Antibody Fv variants against a YdhG-like domain-containing protein from Companilactobacillus mishanensis

Target sequence: MNALQTYIKRFDDDKDKQLAIKMNDIISEVLPDAEVRISYDLVGYFQPKQICFFGIQSKHIGFYPTNKPIAEFADEIQSYLSGKTTLRFPKNEDKIPVDLIQRIAVYNLNN

Starting Fv: VH: EVQLEESGPELVRPGTSVKISCKASGYTSDDDAMGWVKQRPGHGFEWIGDIDPAIDRTTNNEKFRGKAILTADTSSSTAYMQLSSLTSEDSAVYFCARRNLVDYDKHYWGQGTSVTVSS VL: DIVLTQAAFSNPVTLGASASISCRSSKSLVDSNGRQELYWYLQKPGQSPQLLIYQASNRASGAPDRFSGSGSGTDFTLRISRVEAEDVGVYYCAQTLNDKPTFGGGTKLEIK

A model of the two together, with the target as the first chain:
């Protein structure tokens, strides 16, 4: 059983499960060779360094891109930024910024 | 390799706070997390929490919620743990420990900080 | 929390003989990538813990080749061949599954 399948078992709500599956599909599309593992309460992507993490929270989707892309993507992430490096997305598949997430993941892989 | 130097022993009164430091030197990695562990005779080792400044995240053992606050100053390669509202139960040796989240054989421990809460 | 159980003392051994130390986990330590997140440490008196075995069976680079780890899932064994006086101390198993560590209570190596 892979990390995503293990992670989604924690949710009773099918919508939370579908958001987690969607986030993994988004990230895995551009990181097909990354190792996916559960790190504390997050889904993390490693190749071999840590690249990014996500978690489905009660009121938002948490995305943890590390400190690397913050300056590079400053204008695009400003409305999502919480704290120093955490991004918060709405729990609505249609509002997940797919292209932004994928560009951040590729940036982290290459830098 | 990495060396971890903790601050010196503390003799403190009940009800006060103490802040322990752990300074890393040598090669460092952004895949390392800094953890804190409590050791008392008869209670073994207890994980307190980890701090990973690269992802702006701390993870805490629920048993230490409200007791221990973890911070880091990346410019000085120093991690901190503050213990509050001290009681005799907080008398212990406290270790900082750094483990690489990718190279699983890279574990480093500080020398330990003895905290004694006299009543 | 994942509970790791160790006996407080090993079966006593003579110098030069083999010793075994057991660790039992309340839950499987196999992660979603098939790694067994079980670690063995030695703590000598007055010292910090020293890593001996990582991921159940891999010897750490600083550990003597007399140390080996085995087991899977919930049952793990540290074996010490040709026990030496310097091996005296307390042996801890620890798990880091999902990066939430817990420790066994420790097993003191007892020499006849």
């Amino acid at each position: 059983m892979n990390a995503l399948q293990t992670y989604i078992k924690r949710f009773d709500d099918d919508k939370d499960k579908q958001l987690a599956i969607k986030m993994n599909d988004i990230i895995s599309e551009v990181l097909p060779d990354a190792e996916v593992r559960i790190s504390y309460d997050l889904v993390g992507y490693f190749q071999p360094k840590q690249i990014c993490f996500f978690g489905i929270q009660s009121k938002h989707i948490g995305f943890y891109p590390t400190n690397k892309p913050i300056a590079e993507f400053a204008d695009e992430i400003q409305s999502y930024l919480s704290g120093k490096t955490t991004l918060r997305f709405p729990k609505n598949e249609d509002k997940i910024p797919v292209d932004l997430i994928q560009r951040i993941a590729v940036y982290n892989l290459n830098n | 390799e990495v060396q971890l130097e903790e601050s010196g022993p503390e003799l403190v009164r009940p009800g006060t706070s103490v802040k322990i430091s752990c300074k890393a030197s040598g090669y460092t990695s952004d895949d390392d997390a800094m953890g804190w562990v409590k050791q008392r005779p008869g209670h073994g080792f207890e994980w307190i929490g980890d701090i990973d400044p690269a992802i702006d995240r701390t993870t805490n053992n629920e048993k230490f919620r409200g007791k221990a606050i973890l911070t880091a100053d990346t410019s000085s390669s120093t991690a901190y743990m503050q213990l509050s509202s001290l009681t005799s139960e907080d008398s212990a040796v406290y270790f900082c420990a750094r483990r690489n989240l990718v190279d699983y054989d890279k574990h480093y421990w500080g020398q330990g900080t003895s905290v004694t809460v006299s009543s | 929390d994942i509970v790791l159980t160790q006996a407080a003392f090993s079966n006593p051994v003579t110098l030069g003989a083999s010793a075994s130390i057991s660790c039992r986990s309340s839950k499987s330590l196999v992660d979603s990538n098939g790694r067994q997140e079980l670690y063995w440490y030695l703590q000598k008196p007055g010292q910090s813990p020293q890593l001996l075995i990582y991921q159940a069976s891999n010897r750490a680079s600083g550990a003597p080749d007399r140390f080996s780890g085995s087991g899977s899932g919930t049952d793990f064994t540290l074996r010490i061949s040709r026990v030496e006086a310097e091996d005296v101390g307390v042996y801890y198993c620890a798990q880091t599954l999902n990066d939430k560590p817990t420790f066994g209570g420790g097993t003191k190596l007892e020499i006849k």

The site centered on the target's strand from Glu35 to Ser39 and the loop bearing Tyr40. The light chain met this stretch and Asn2 and Ala3, while the heavy chain reached Arg37, Tyr40, Pro48 to Gln50, Phe53, Thr66 and Asn67. All structures and outcomes here came from prediction, and binding was never measured.

Binder residues are labeled heavy or light and numbered sequentially along each chain, not by an antibody scheme; unlabeled residues are the target's. Each variant was built on and compared with the incumbent, the best design up to that point.

1. Asparagine in place of light Gln36 was predicted to leave the stability of the complex essentially unchanged. Neither amide kept a steady contact with the target, so shortening this CDR-L1 side chain probably had little to disturb. The starting design remained the incumbent.

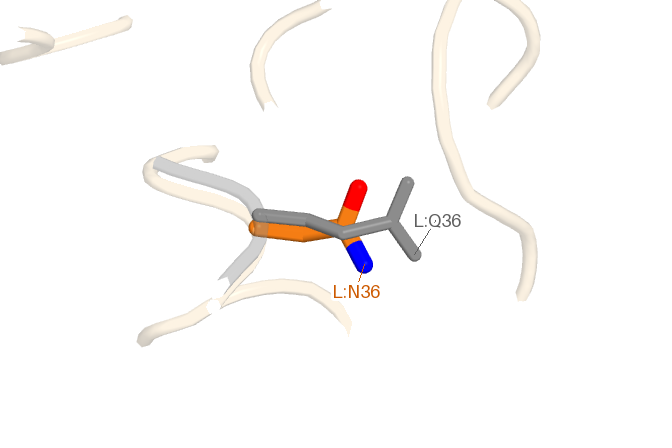
Asparagine in place of light Gln36, with the old side chain gray, the new one orange and no target residue (blue in other close-ups) near enough to draw. Only one of the repeated predictions is pictured each time, with dashes for its possible hydrogen bonds; the description keeps to bonds found in a majority of the models.

2. Tyrosine in place of heavy Thr59, isoleucine in place of light Asn33 and serine in place of light Asp99 were together predicted to destabilize the complex greatly, and were dropped. Heavy Thr59 had rested on Tyr40, light Asn33 had hydrogen bonded to Glu35 and the Val36 backbone, and light Asp99 to Ser39. Isoleucine cannot make side-chain hydrogen bonds, but the variant could not be placed reliably on the target, leaving the cause uncertain.

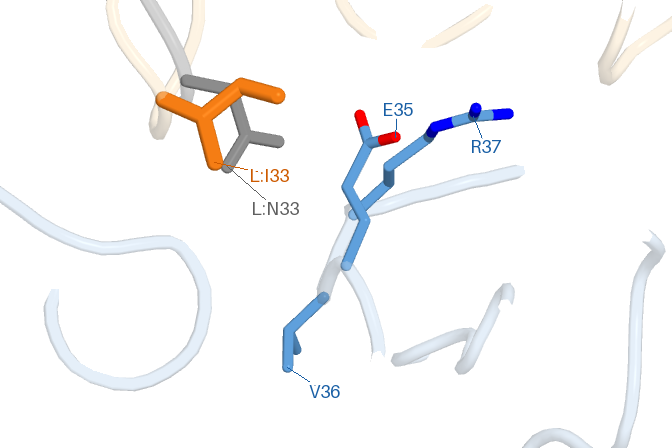
Isoleucine in place of light Asn33, with target Glu35, Val36 and Arg37.

3. A variant with aspartate in place of heavy Tyr104 and tyrosine in place of both light Arg35 and light Asn98 was predicted to destabilize the complex. The original residues had supplied, respectively, a hydrogen bond to Arg37, a salt bridge to Glu35, and contact with Ile38 and the Tyr40 backbone. With no trustworthy model of the new complex, no single mutation could be blamed, and none was kept.

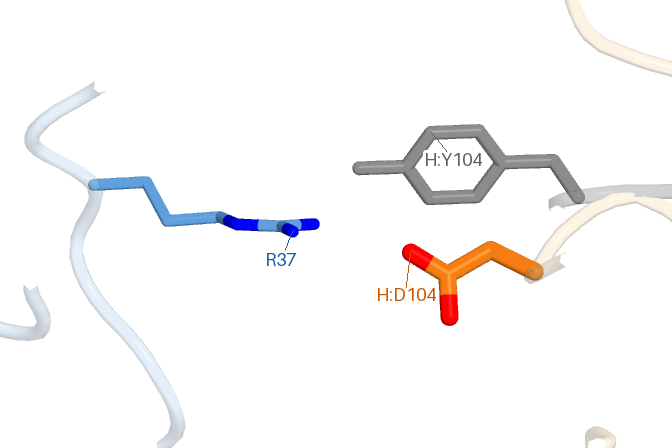
Aspartate in place of heavy Tyr104 near target Arg37, with the variant overlaid on the earlier design's pose.

4. Methionine in place of heavy Val102, in CDR-H3, was predicted to destabilize the complex and was discarded. Valine had touched Pro48, and the longer methionine reached Phe46 too. However, hydrogen bonds from the heavy Asp30 backbone to Gln50 and from light Asn33 to the Val36 backbone disappeared, suggesting that the extra reach shifted the fit elsewhere.

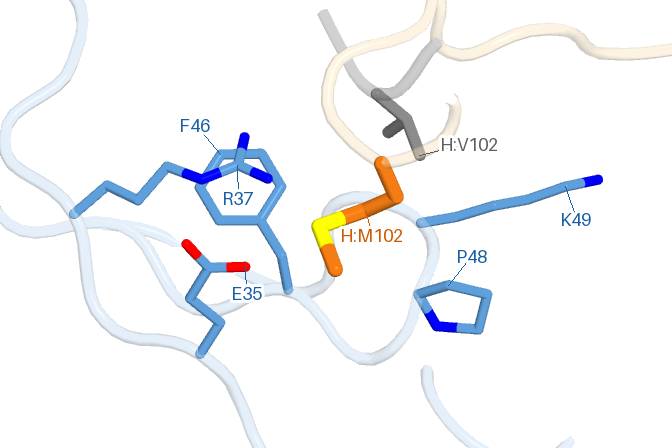
Methionine in place of heavy Val102, with target Phe46, Pro48 and Lys49 among the residues drawn.

5. With leucine in place of heavy Asp52, the prediction was a large stabilization of the complex. The CDR-H2 aspartate had only grazed Gln50, whereas leucine lay against Tyr40. Burying a carboxylate without a partner is costly, so a hydrocarbon probably suited this aromatic surface much better. Light Asp99 traded its hydrogen bond to Ser39 for one to the Tyr40 backbone, and heavy Asp56 lost its bond to the Lys84 backbone. This variant became the incumbent.

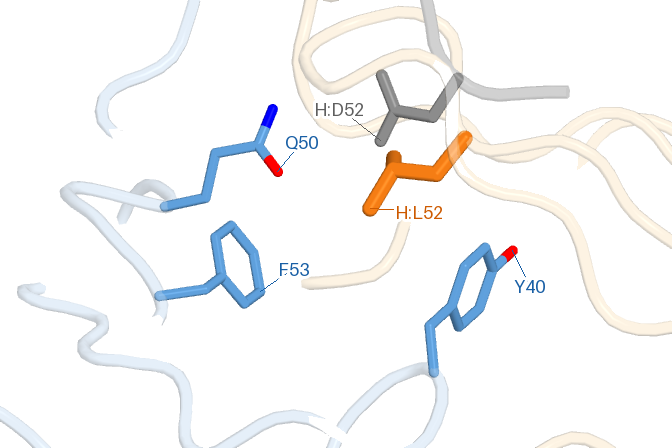
Leucine in place of heavy Asp52, with target Tyr40, Gln50 and Phe53.

6. Asparagine in place of light Asp99, in CDR-L3, made no appreciable difference to the predicted stability and was not adopted. Both residues lay against Tyr40 and hydrogen bonded to its backbone, so the negative charge appeared dispensable.

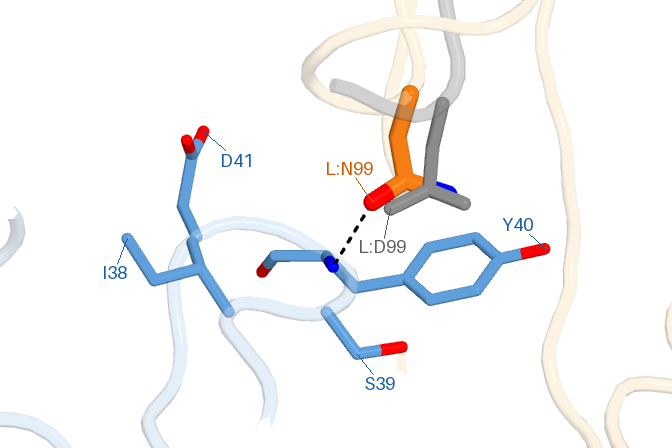
Asparagine in place of light Asp99, with target Ile38 to Asp41.

7. Glycine in place of light Ser32 was predicted to destabilize the complex, and serine stayed. It had sat against Ala3, while glycine merely brushed Met1, Asn2 and Ala3. The lost packing and a more flexible CDR-L1 may have outweighed gains elsewhere, such as heavy Leu52 reaching Phe53. Light Asp99 also lost its bond to the Tyr40 backbone.

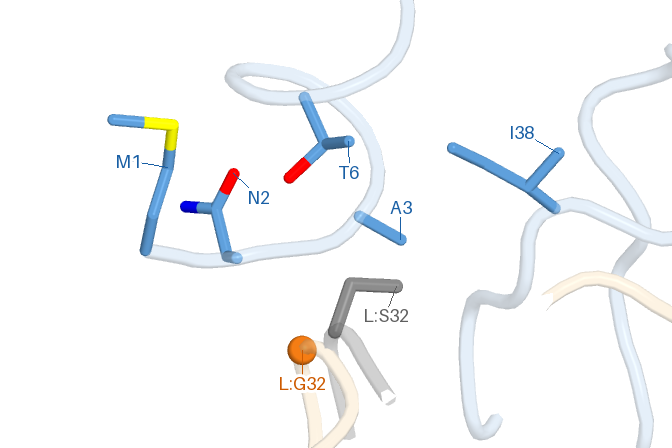
Glycine in place of light Ser32, with target Met1, Asn2, Ala3, Thr6 and Ile38.

8. Combining phenylalanine in place of heavy Leu52, glutamate in place of heavy Arg57 and aspartate in place of light Ser32 gave a large predicted destabilization of the complex. The phenylalanine added contact with Gln50 and Phe53, and the aspartate hydrogen bonded to Thr6. Heavy Arg57, however, had lain across Tyr40 and Leu42 and bonded to the Tyr40 backbone, and the shorter, oppositely charged glutamate did neither. That loss was a plausible cause, though untested alone. The incumbent stood.

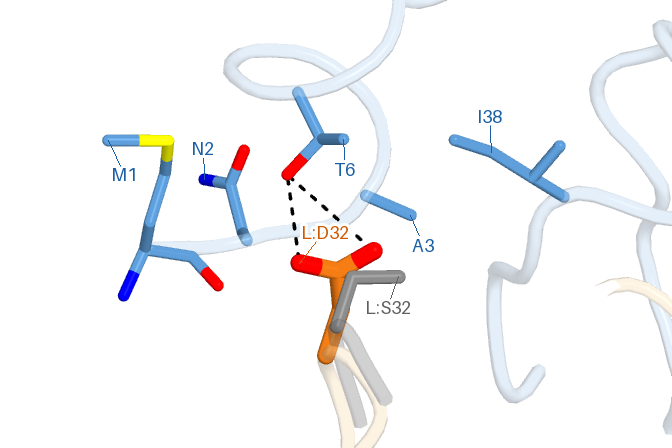
Aspartate in place of light Ser32, with target Asn2, Ala3 and Thr6 among the residues drawn.

9. Arginine in place of light Ser32 was predicted to destabilize the complex severely and was rejected. It left Ala3 for Thr6 and Ile38, and neighboring light Asn33 lost its hydrogen bond to the Val36 backbone. Taken with the glycine result, this suggested a position that needed a side chain but had little tolerance for a long, charged one.

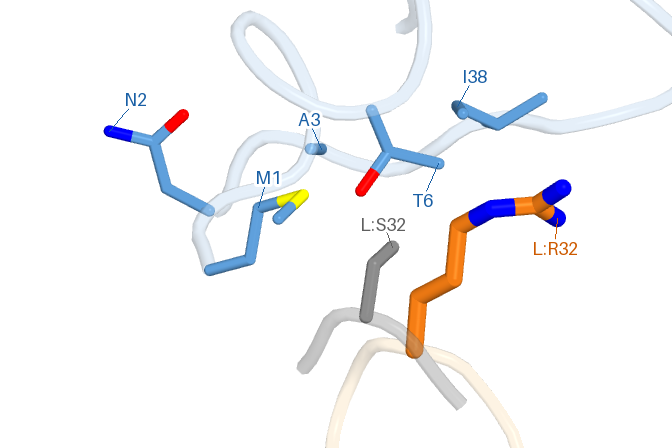
Arginine in place of light Ser32, with target Ala3, Thr6 and Ile38 among the residues drawn.

10. Phenylalanine in place of light Asp99 was predicted to destabilize the complex and was not kept. The ring spread over Ile38, Ser39 and Tyr40 but could not hydrogen bond to the Tyr40 backbone. Since asparagine had been tolerated, a polar group seemed to matter more here than charge or contact area.

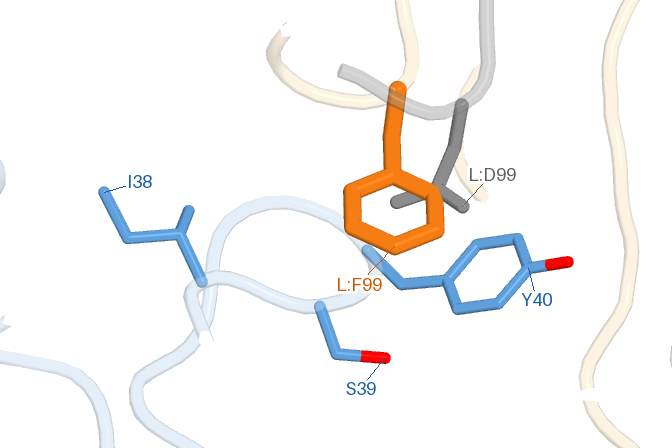
Phenylalanine in place of light Asp99, with target Ile38, Ser39 and Tyr40.

11. Serine in place of heavy Thr59 was predicted to stabilize the complex and was carried forward. In the incumbent, threonine had only skimmed Tyr40; serine settled against it, and nearby heavy Arg57 gained a hydrogen bond to Tyr64. Removing the methyl group may have let CDR-H2 sit closer.

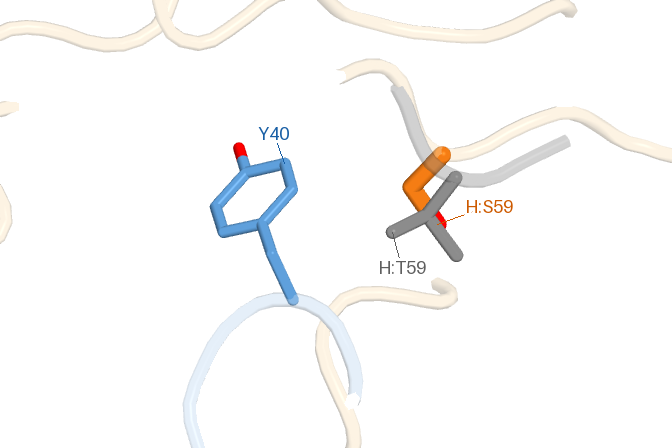
Serine in place of heavy Thr59, with target Tyr40.

12. Threonine in place of heavy Ala54, leucine in place of light Thr96 and asparagine in place of light Asp99 were jointly predicted to stabilize the complex, and all entered the incumbent. Heavy Thr54 kept alanine's contact with Thr66 and backbone bond to Asn67, and added packing and a hydrogen bond with Gln50. Light Asn99 bonded to Ser39 as well as the Tyr40 backbone, while light position 96 had no lasting target contact either way. Heavy Leu52 reached Phe53, though heavy Arg99 and heavy Leu101 lost touch with Tyr40. The asparagine alone had been neutral earlier, making heavy Thr54 a plausible but unproven contributor.

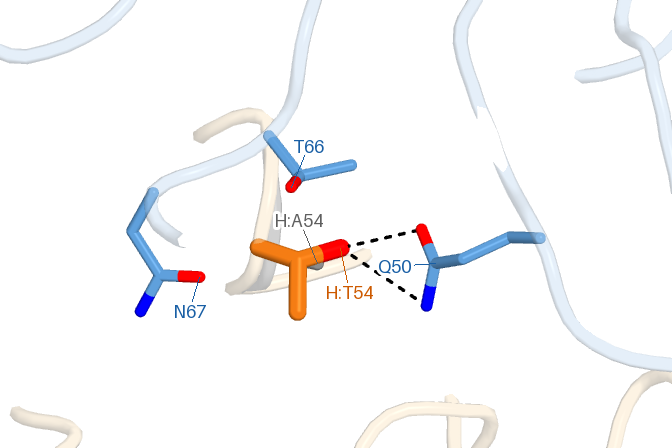
Threonine in place of heavy Ala54, with target Gln50, Thr66 and Asn67.

13. Phenylalanine in place of heavy Leu52, methionine in place of heavy Arg57 and isoleucine in place of light Arg35 were predicted to destabilize the complex sharply, and were set aside. The phenylalanine touched Gln50 and Phe53 but left Tyr40. Methionine still touched Tyr40 but lacked arginine's hydrogen bonds to the Tyr40 backbone and Tyr64. Isoleucine gave up the Glu35 salt bridge, though it also removed a positive charge near Arg37. The lost polar contacts offered a likely explanation, but their shares could not be separated.

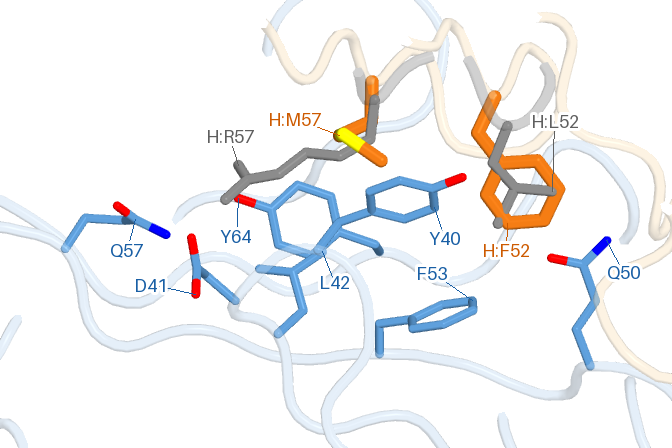
Methionine in place of heavy Arg57 and phenylalanine in place of heavy Leu52, with target Tyr40, Leu42, Phe53 and Tyr64 among the residues drawn.

14. Asparagine in place of heavy Asp31, valine in place of heavy Leu52 and proline in place of heavy Arg57 together brought a large predicted destabilization of the complex, so the incumbent stayed. The asparagine preserved the contacts with Lys49 and Gln50. The shorter valine kept Tyr40 but missed Phe53, and proline lost all of arginine's contacts. Heavy Thr54 also lost its backbone bond to Asn67, consistent with a distorted CDR-H2.

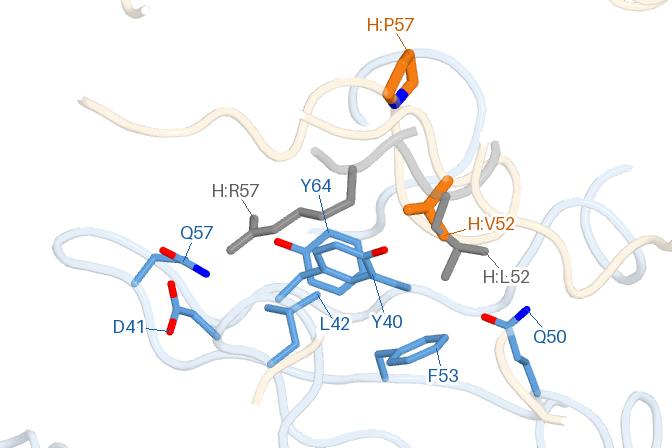
Proline in place of heavy Arg57 and valine in place of heavy Leu52, with target Tyr40, Leu42, Phe53 and Tyr64 among the residues drawn.

15. Leucine in place of heavy Ile55 was predicted to destabilize the complex and was dropped. Both isomers touched Phe53, Tyr64 and Thr66, and leucine added a hydrogen bond from its backbone to Thr85. Yet heavy Leu52, heavy Thr54 and heavy Arg57 lost their packing with Phe53, Gln50 and Tyr40, respectively. Despite some new contacts elsewhere, the different branching seemed to unsettle its neighbors.

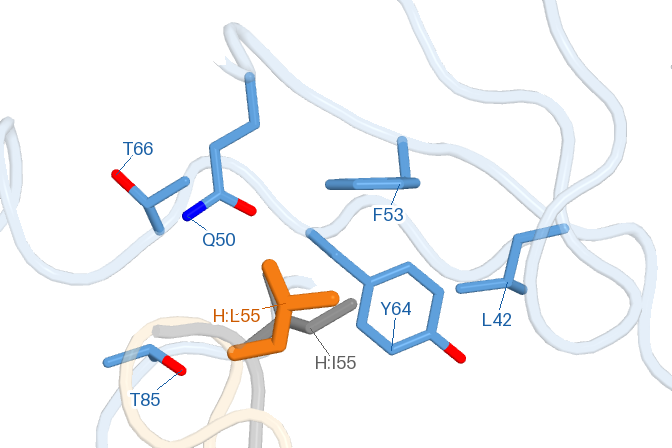
Leucine in place of heavy Ile55, with target Phe53, Tyr64, Thr66 and Thr85 among the residues drawn.

16. Alanine in place of heavy Thr54, glycine in place of heavy Leu101 and aspartate in place of light Asn99 were predicted to destabilize the complex, and were not retained. Alanine kept only the backbone bond to Asn67, glycine preserved the backbone bond to Arg37, and aspartate lost the bond to the Tyr40 backbone. Heavy Asp30 and heavy Asp31 also lost hydrogen bonds with Gln50. A looser hold on that loop may have contributed, but the two reversions could not be separated from the glycine.

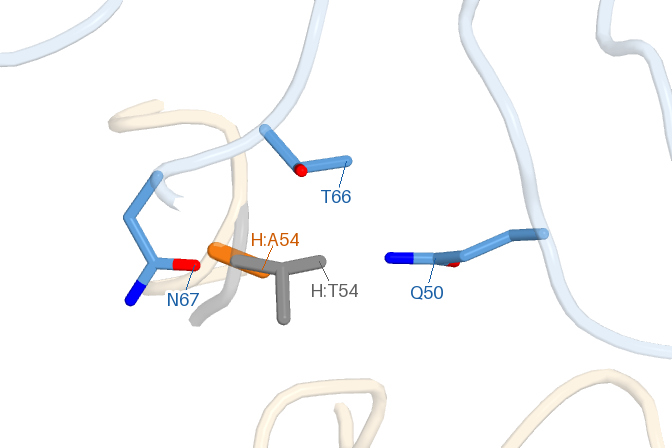
Alanine in place of heavy Thr54, with target Gln50, Thr66 and Asn67.

Variant 12 was the best overall, carrying heavy Leu52, heavy Thr54, heavy Ser59, light Leu96 and light Asn99. Its interface was modeled with confidence, and its complex was predicted to be far more stable than the starting one.

Final Fv: VH: EVQLEESGPELVRPGTSVKISCKASGYTSDDDAMGWVKQRPGHGFEWIGDILPTIDRTSNNEKFRGKAILTADTSSSTAYMQLSSLTSEDSAVYFCARRNLVDYDKHYWGQGTSVTVSS VL: DIVLTQAAFSNPVTLGASASISCRSSKSLVDSNGRQELYWYLQKPGQSPQLLIYQASNRASGAPDRFSGSGSGTDFTLRISRVEAEDVGVYYCAQLLNNKPTFGGGTKLEIK

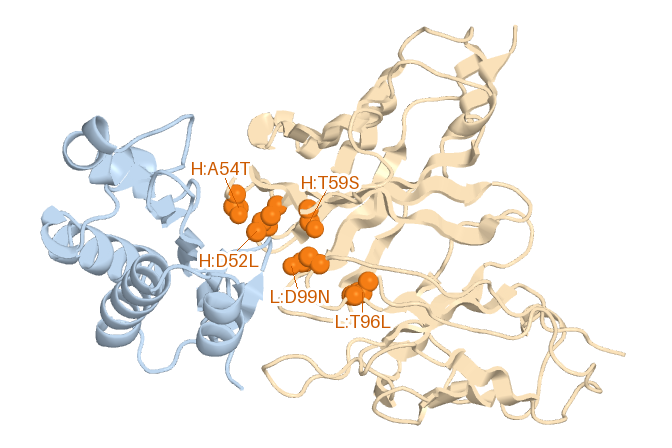
The whole final complex, with the target pale blue, the binder pale orange and side chains that differ from the start as orange spheres.

The predictions favored a close fit around Tyr40 and Phe53: leucine over aspartate at heavy 52, isoleucine over leucine at heavy 55, and a small serine at heavy 59. They also favored designs keeping heavy Arg57 against Tyr40, Leu42 and Tyr64, although it was only ever replaced alongside heavy Leu52. Around this core, the preferred design used polar groups: heavy Asp31 and heavy Thr54 at Gln50, heavy Tyr104 at Arg37, light Arg35 at Glu35, and light Asn99 at Ser39 and Tyr40, where aspartate had also served. Compact side chains suited the edges, with serine at light 32 and valine at heavy 102. The changes to avoid, by these predictions, were glycine or arginine at light 32, methionine at heavy 102 and phenylalanine at light 99; extra packing repeatedly failed to compensate for lost hydrogen bonds.